Researcher: The target is a GYD domain-containing protein from Burkholderiaceae.

Target sequence: MPEFILMTRLSPEALRSPVNAEAHEERALERIARACPGVEWKHSYAMLGQYDFLDIFSAPDLQTAMRVSALMRTLGRAHSEVWPAIPRKDFHTIIAAMS

Starting nanobody, numbered sequentially along the chain: QWQLVESGGGLVQAGGSLRLSCTASGFISEFKIIGWYRQTAGNEREWVAFIIRDILLVYADSVKGRFTISRDNAKNTVYLQMNSLKPEDTAVYYCAAQLGYRSVATHWGQGTPVTVSS

Co-folded model of the target and the binder:
Amino acid sequence: MPEFILMTRLSPEALRSPVNAEAHEERALERIARACPGVEWKHSYAMLGQYDFLDIFSAPDLQTAMRVSALMRTLGRAHSEVWPAIPRKDFHTIIAAMS
Amino acid sequence: QWQLVESGGGLVQAGGSLRLSCTASGFISEFKIIGWYRQTAGNEREWVAFIIRDILLVYADSVKGRFTISRDNAKNTVYLQMNSLKPEDTAVYYCAAQLGYRSVATHWGQGTPVTVSS
């Protein structure tokens, strides 16, 4: 399955109430499990930068990955972006085919 | 730490039925998500059916109306009742469970093979 990177940034409101931010995130994650049962979470990191969290998940298609982002932006009440990704080793195959 | 054991697989004729069982070493009520995947040779595992938060049942479109997932907390067991089986249902069926909705560590059973003959 294709992999995607989900980058999430908490709103100023969420930062003022971490308990409420956690509850919104759990609601979004529960809805993702129901609406997107093919999603598998691979890795999860807290970050020091412009985004607060980086999660890596696999999904069957782009429409599913977009749904994950939409649920985080609505029920999760957080800004999010989704980036398609491939393993770095597979990038070498792409470059080799260009020769 | 967690062990999941599947049983109930076998050979069945098309149109027949099987009931798969998955018994956990810990309490199944601790899992946020528990259910079934299946895998055919040379392909990735695909989800089949889940119980979410002990009460929400979700089914893949390919099995809706034919398969029923259920649980028995007293026996610490999740069931997959498979009716109206088709040759395309032939696969190894895996029990899978997660303690959280974003758990990166899914607990897997060993798998139980199901063969549906035409």
């Amino acid at each position: 399955m294709p992999e995607f990177i989900l980058m999430t940034r908490l709103s100023p409101e969420a930062l003022r109430s971490p308990v409420n931010a956690e509850a919104h995130e759990e609601r979004a994650l529960e809805r993702i499990a129901r609406a997107c049962p093919g999603v598998e979470w691979k890795h999860s990191y807290a970050m020091l930068g412009q985004y607060d969290f980086l999660d890596i998940f696999s999904a069957p298609d782009l429409q599913t990955a977009m749904r994950v982002s939409a649920l985080m932006r609505t029920l999760g009440r957080a800004h999010s972006e989704v980036w398609p990704a491939i393993p770095r080793k597979d990038f070498h195959t792409i470059i080799a085919a260009m020769s | 730490q967690w062990q999941l054991v599947e049983s109930g697989g076998g050979l069945v004729q098309a149109g027949g039925s099987l009931r798969l069982s998955c018994t956990a070493s810990g309490f199944i009520s601790e899992f946020k998500i528990i259910g079934w995947y299946r895998q055919t040779a040379g392909n990735e595992r695909e989800w089949v059916a889940f119980i979410i938060r002990d009460i929400l049942l979700v089914y893949a479109d390919s099995v809706k109306g034919r398969f029923t997932i259920s649980r028995d907390n007293a026996k610490n067991t999740v069931y997959l009742q498979m009716n109206s089986l088709k040759p395309e249902d032939t696969a190894v069926y895996y029990c899978a469970a997660q303690l959280g909705y974003r758990s990166v560590a899914t607990h897997w059973g060993q798998g139980t093979p199901v063969t549906v003959s035409s």

Modeller: Every structure and outcome here is computed rather than measured.

Researcher: The first step is Y101P, in CDR3. Tyr101 lies against the target's helical Glu26, Leu29 and Glu30, with a backbone hydrogen bond to target Trp41. Does the variant gain or lose affinity?

Modeller: It is predicted to lose a great deal, and no reliable complex emerges. Proline removes the aromatic ring and constrains the backbone, probably disturbing both kinds of contact. The start remains the running best.

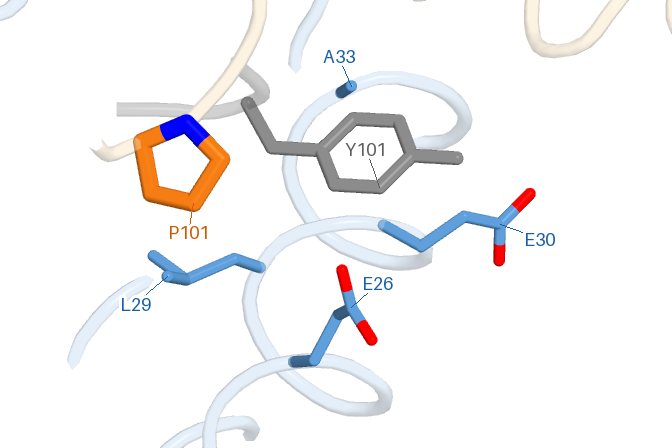
Y101P overlaid on the earlier complex, with the old side chain gray, the new one orange, and target Glu26, Leu29, Glu30 and Ala33 blue. Only one of the repeated predictions is pictured each time, with dashes for its possible hydrogen bonds; the text counts only contacts that most of the models share.

Researcher: Lys32, in CDR1, only grazes target Glu26. What does K32N do to affinity?

Modeller: It sharply lowers predicted affinity, leaving the binder's placement uncertain. A positive charge near this acidic helix may matter more than the faint contact suggests.

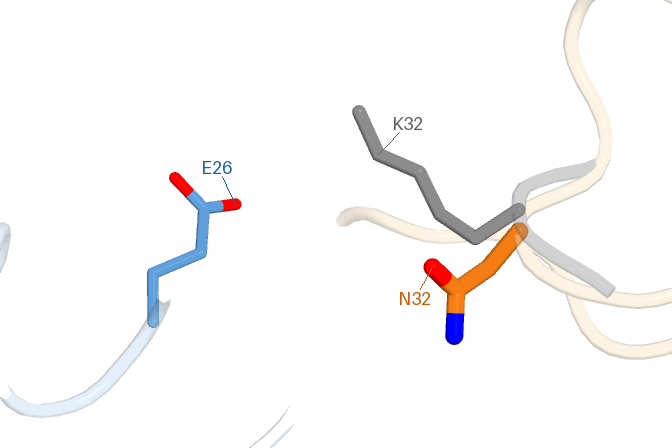
K32N overlaid on the earlier complex, beside target Glu26.

Researcher: Gln98, in CDR3, has no consistent partner on the target. Would Q98K tighten or loosen the grip?

Modeller: Tighten it, by prediction, so Q98K enters the running best. Lys98 forms a salt bridge with Glu40 on a target strand, the likely source of the gain. Binder Tyr37 also meets and hydrogen-bonds to that glutamate, and binder Val58 reaches target Arg34, though binder Arg102 loses its hydrogen bond to target Ser44.

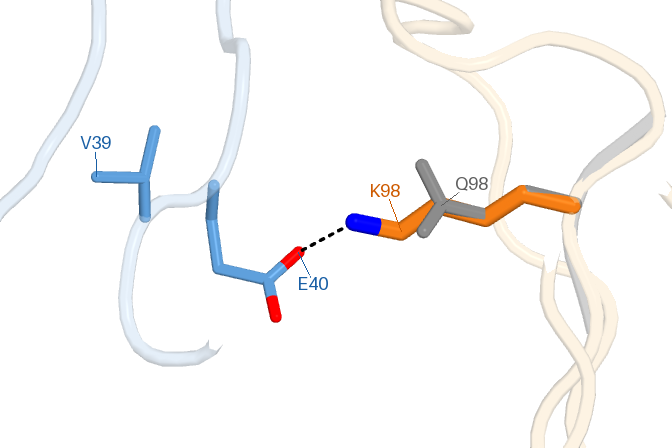
Q98K with target Val39 and Glu40.

Researcher: Ile52, in CDR2, rests against target Ala33 and Arg34. Does I52Y gain or lose affinity against the running best?

Modeller: It loses heavily in the prediction, with no dependable arrangement of the partners. Tyrosine may be too bulky to fit against the helix.

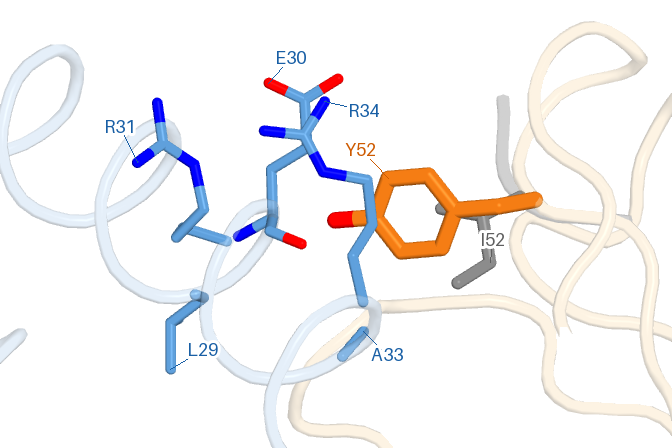
I52Y with target Glu30, Ala33 and Arg34.

Researcher: Ile33, in CDR1, just brushes the target's Ala33. Tell me what I33A does to affinity.

Modeller: It greatly lowers computed affinity, and the docking becomes uncertain. So light a contact hardly explains that; isoleucine may support the binder's own loops.

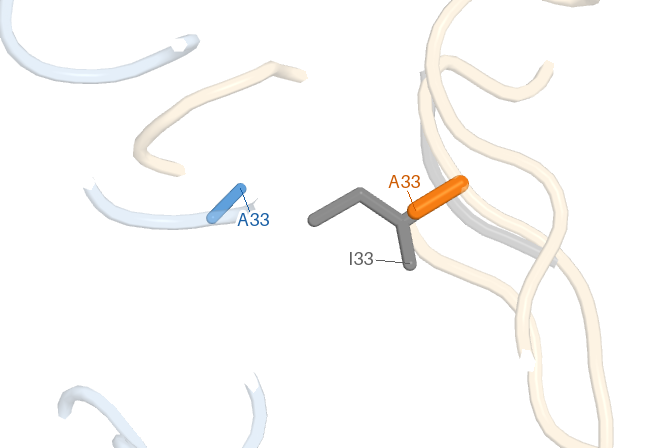
Binder mutation I33A overlaid on the earlier complex, near target Ala33.

Researcher: Arg102, in CDR3, forms salt bridges with target Glu25 and Asp55, and presses against that aspartate, Leu29 and Trp41. Would R102H tighten or loosen the grip?

Modeller: It is expected to loosen it severely, with no trustworthy bound structure. Histidine, shorter and mostly neutral, probably cannot span those acidic groups.

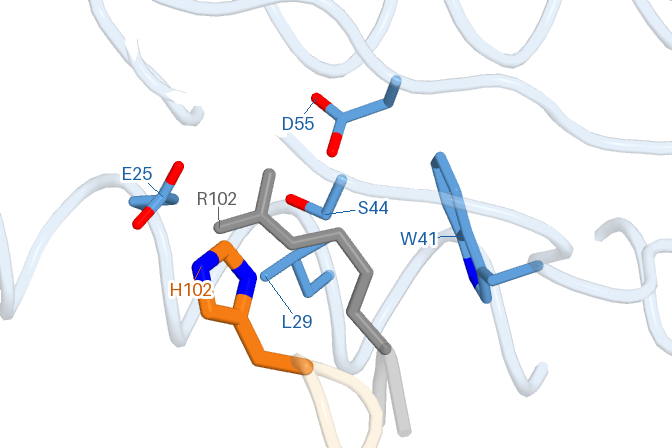
R102H overlaid on the earlier complex, among target Glu25, Leu29, Trp41 and Asp55.

Researcher: K98Y replaces the binder lysine paired with target Glu40. Is affinity gained or lost?

Modeller: Much is lost, the prediction says, and the binder has no convincing placement. Like the original glutamine, tyrosine lacks the charge this site seems to favor. Lys98 stays.

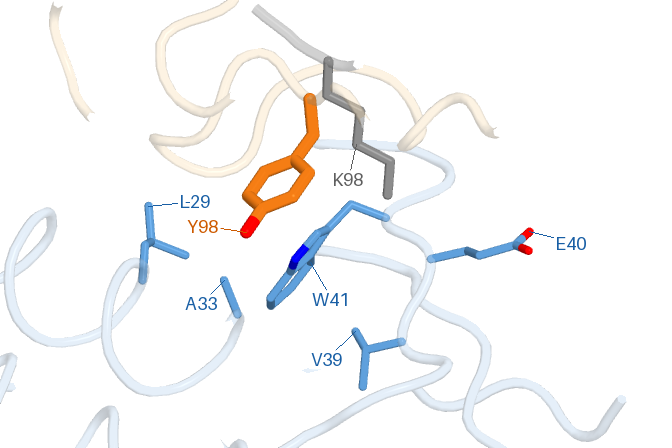
K98Y with target Val39, Glu40 and Trp41.

Researcher: Leu56, in CDR2, leans on target Arg34. What does L56G do to affinity?

Modeller: It raises predicted affinity and is carried forward. Gly56 makes no lasting target contact, but binder Lys32 now forms a salt bridge with target Glu26. Glycine's flexibility may let the loops settle more favorably.

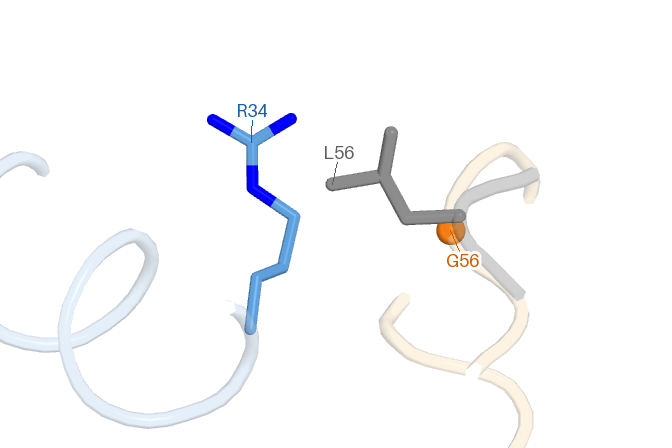
L56G beside target Arg34.

Researcher: Binder Arg102 still pairs with target Glu25 and Asp55 and lies against Leu29 and Trp41. Would R102L tighten or loosen the grip?

Modeller: Loosen it greatly, as modelled. Leucine keeps the hydrophobic contacts but loses the salt bridges, and binder Tyr37 no longer rests against target Glu40. Binder Ile55 now touches target Glu30 and Arg34, and binder Tyr101 hydrogen-bonds to that Glu30, but these apparently cannot replace the charge pairing.

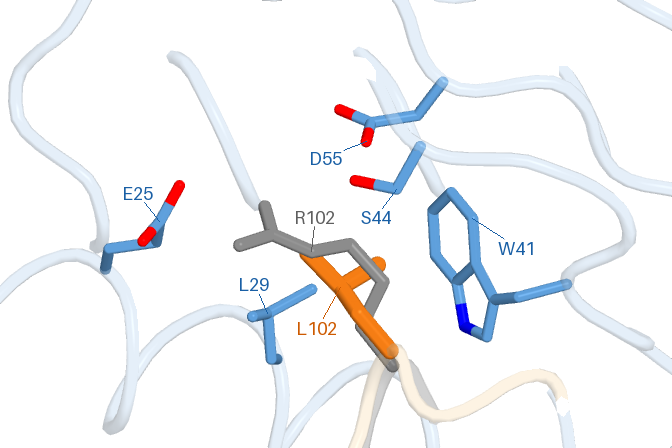
R102L among target Glu25, Leu29, Trp41 and Asp55.

Researcher: I33V shortens the binder isoleucine that skims target Ala33. Does it gain or lose affinity?

Modeller: It loses predicted affinity, though less drastically than alanine. Val33 has no persistent target contact, while binder Tyr101 gains a hydrogen bond to target Glu30. Both substitutions suggest that isoleucine's bulk provides support.

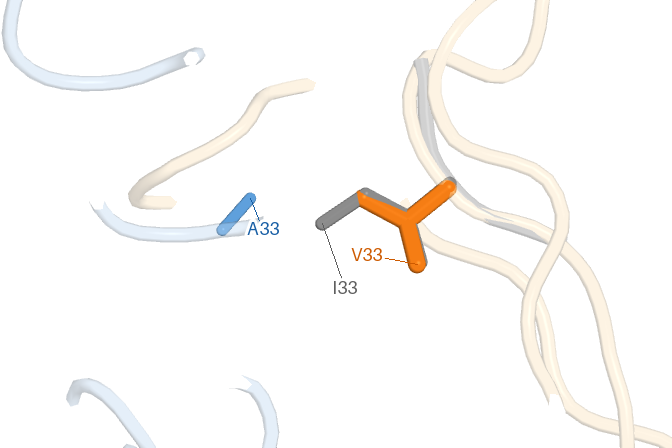
Binder mutation I33V near target Ala33.

Researcher: Ile55, in CDR2, has no regular target contact in the running best. What does I55D do to affinity?

Modeller: It raises computed affinity, joining Q98K and L56G in the running best. The binder's new Asp55 forms a salt bridge with target Arg34, which probably outweighs the lost contact between binder Val104 and target Trp41.

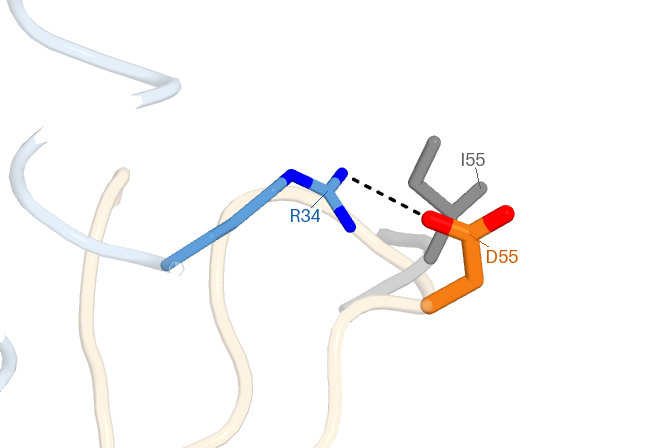
I55D beside target Arg34.

Researcher: Binder Tyr101 still covers target Glu26, Leu29 and Glu30, its backbone bonded to Trp41. Would Y101A tighten or loosen the grip?

Modeller: The predicted grip is far looser, with no well-defined complex. Alanine can still make backbone hydrogen bonds, so the tyrosine side chain itself seems to matter.

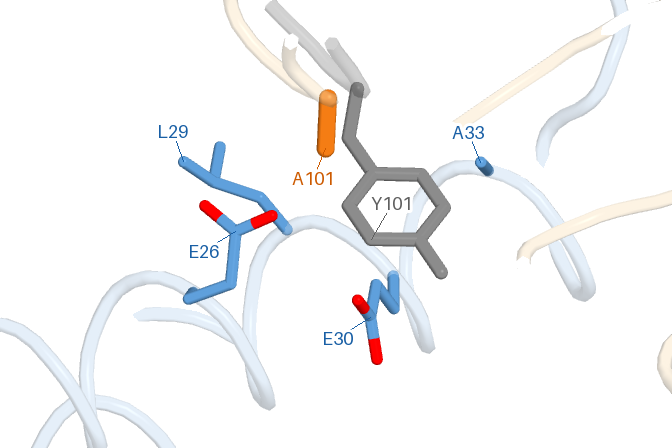
Y101A with target Glu26, Leu29, Glu30 and Ala33.

Researcher: R102Y replaces the binder arginine that bridges target Glu25 and Asp55 beside Leu29 and Trp41. Does affinity gain or suffer?

Modeller: Predicted affinity suffers badly. Tyr102 touches target Leu29, Trp41, Ser44 and Asp55, hydrogen-bonding to the serine and aspartate. However, the salt bridges disappear, as does binder Tyr101's backbone bond to target Trp41. Neutral contacts again seem a poor substitute for charge.

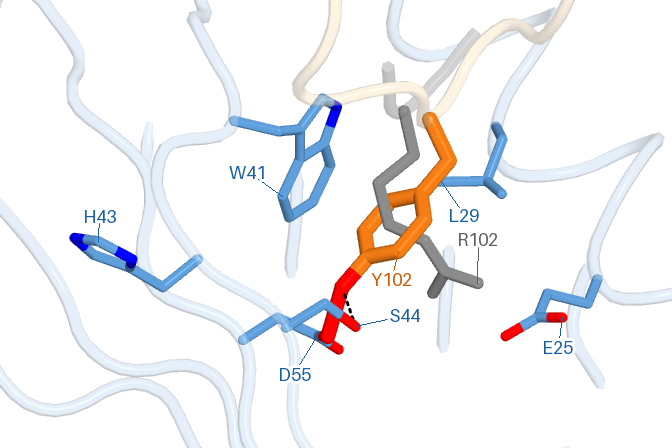
R102Y among target Glu25, Leu29, Trp41, Ser44 and Asp55.

Researcher: The binder's Asp55 pairs with target Arg34. Tell me what D55Y does to affinity.

Modeller: It steeply lowers expected affinity and leaves the binding geometry unresolved. Losing the negative charge is a likely cause, perhaps compounded by the ring's bulk.

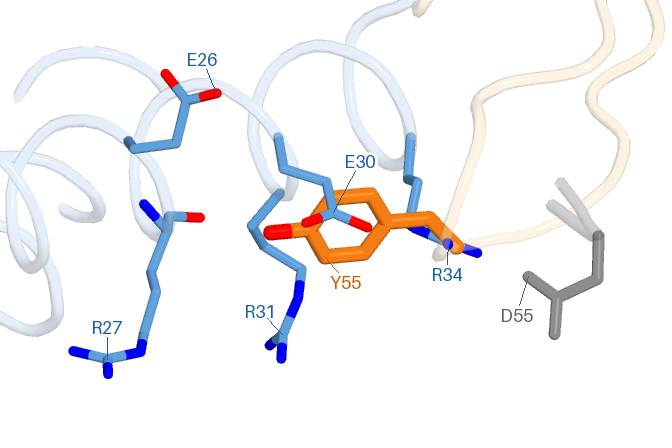
Binder mutation D55Y overlaid on the earlier complex, near target Glu30, Arg31 and Arg34.

Researcher: Y101R changes the binder tyrosine lying across target Glu26, Leu29 and Glu30 and backbone-bonded to Trp41. Tighter or looser?

Modeller: Far looser in the prediction, with no credible docking. Despite the nearby glutamates, arginine fares poorly like proline and alanine, suggesting that this patch prefers a broad aromatic face.

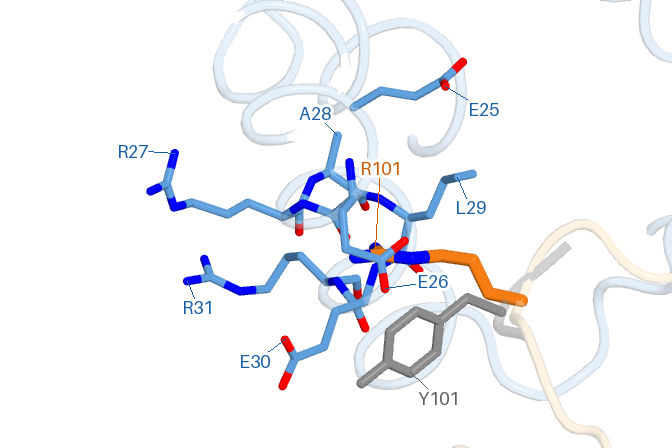
Y101R overlaid on the earlier complex, along target Glu25, Glu26, Leu29 and Glu30.

Researcher: Val58, in CDR2, nestles against target Arg34 and Pro37. Does V58F gain or lose affinity?

Modeller: It loses a lot of modelled affinity. Phe58 keeps Arg34 but loses Pro37, although binder Glu44 gains a hydrogen bond to target Met1's backbone and binder Val104 regains target Trp41. The ring is probably too large to sit well here.

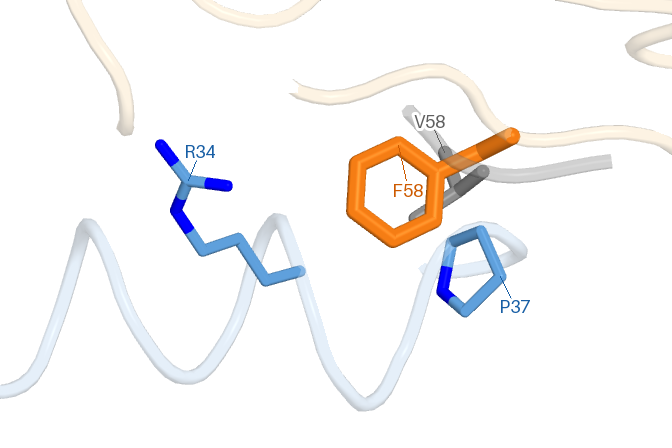
V58F with target Arg34 and Pro37.

Researcher: What does V58L do to affinity, replacing that same valine against target Arg34 and Pro37?

Modeller: It lowers predicted affinity, less severely than phenylalanine. Leu58 keeps both contacts, and the same Glu44 and Val104 gains appear. But binder Lys32 loses its salt bridge to target Glu26, while binder Trp47 and Ile52 part from target Gly38 and Ala33, respectively. Extra bulk may shift the binder.

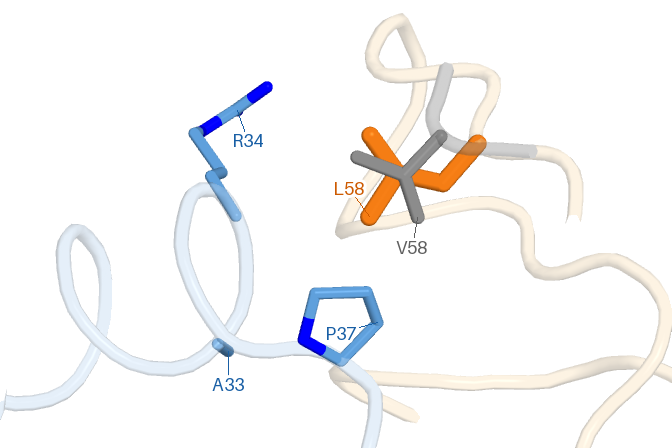
V58L with target Ala33, Arg34 and Pro37.

Researcher: Which design is best overall?

Modeller: The one carrying I55D, L56G and Q98K. It is predicted to bind far better than the start, with moderate confidence in its interface.

Its sequence: QWQLVESGGGLVQAGGSLRLSCTASGFISEFKIIGWYRQTAGNEREWVAFIIRDDGLVYADSVKGRFTISRDNAKNTVYLQMNSLKPEDTAVYYCAAKLGYRSVATHWGQGTPVTVSS

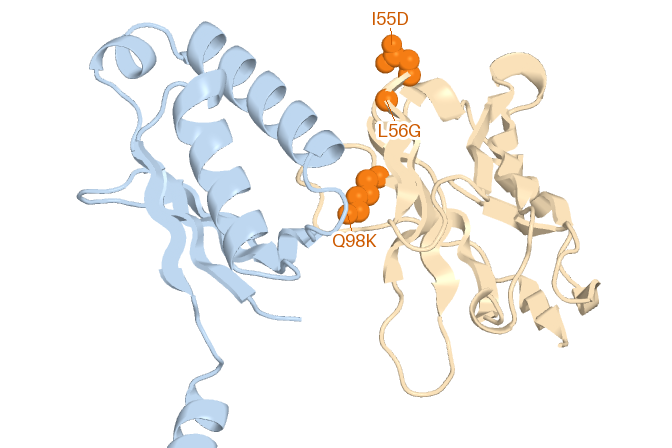
The final complex, with the target pale blue, the binder pale orange, and side chains that differ from the start as orange spheres.

Researcher: What does this target want from a binder?

Modeller: The predictions favor complementary charges around a snug hydrophobic contact. In CDR3, they favor Arg102 reaching target Glu25 and Asp55, Lys98 facing target Glu40, and aromatic Tyr101 across the helix with its backbone bonded to target Trp41. Elsewhere, they favor positive binder Lys32 opposite target Glu26 and negative binder Asp55 opposite target Arg34.

The target's stretch from Ala33 to Pro37 appears to suit the binder's branched, hydrophobic Ile52 and Val58, with glycine preferred to leucine at binder position 56 and isoleucine retained at 33. Binder Tyr37, Trp47, Phe50 and Val104 complete the modelled interface, though no step tests them.

The predictions argue against neutralizing the paired charges, replacing Tyr101, shrinking Ile33, or enlarging the side chains at binder positions 52 and 58, even where a mutation brings new contacts elsewhere.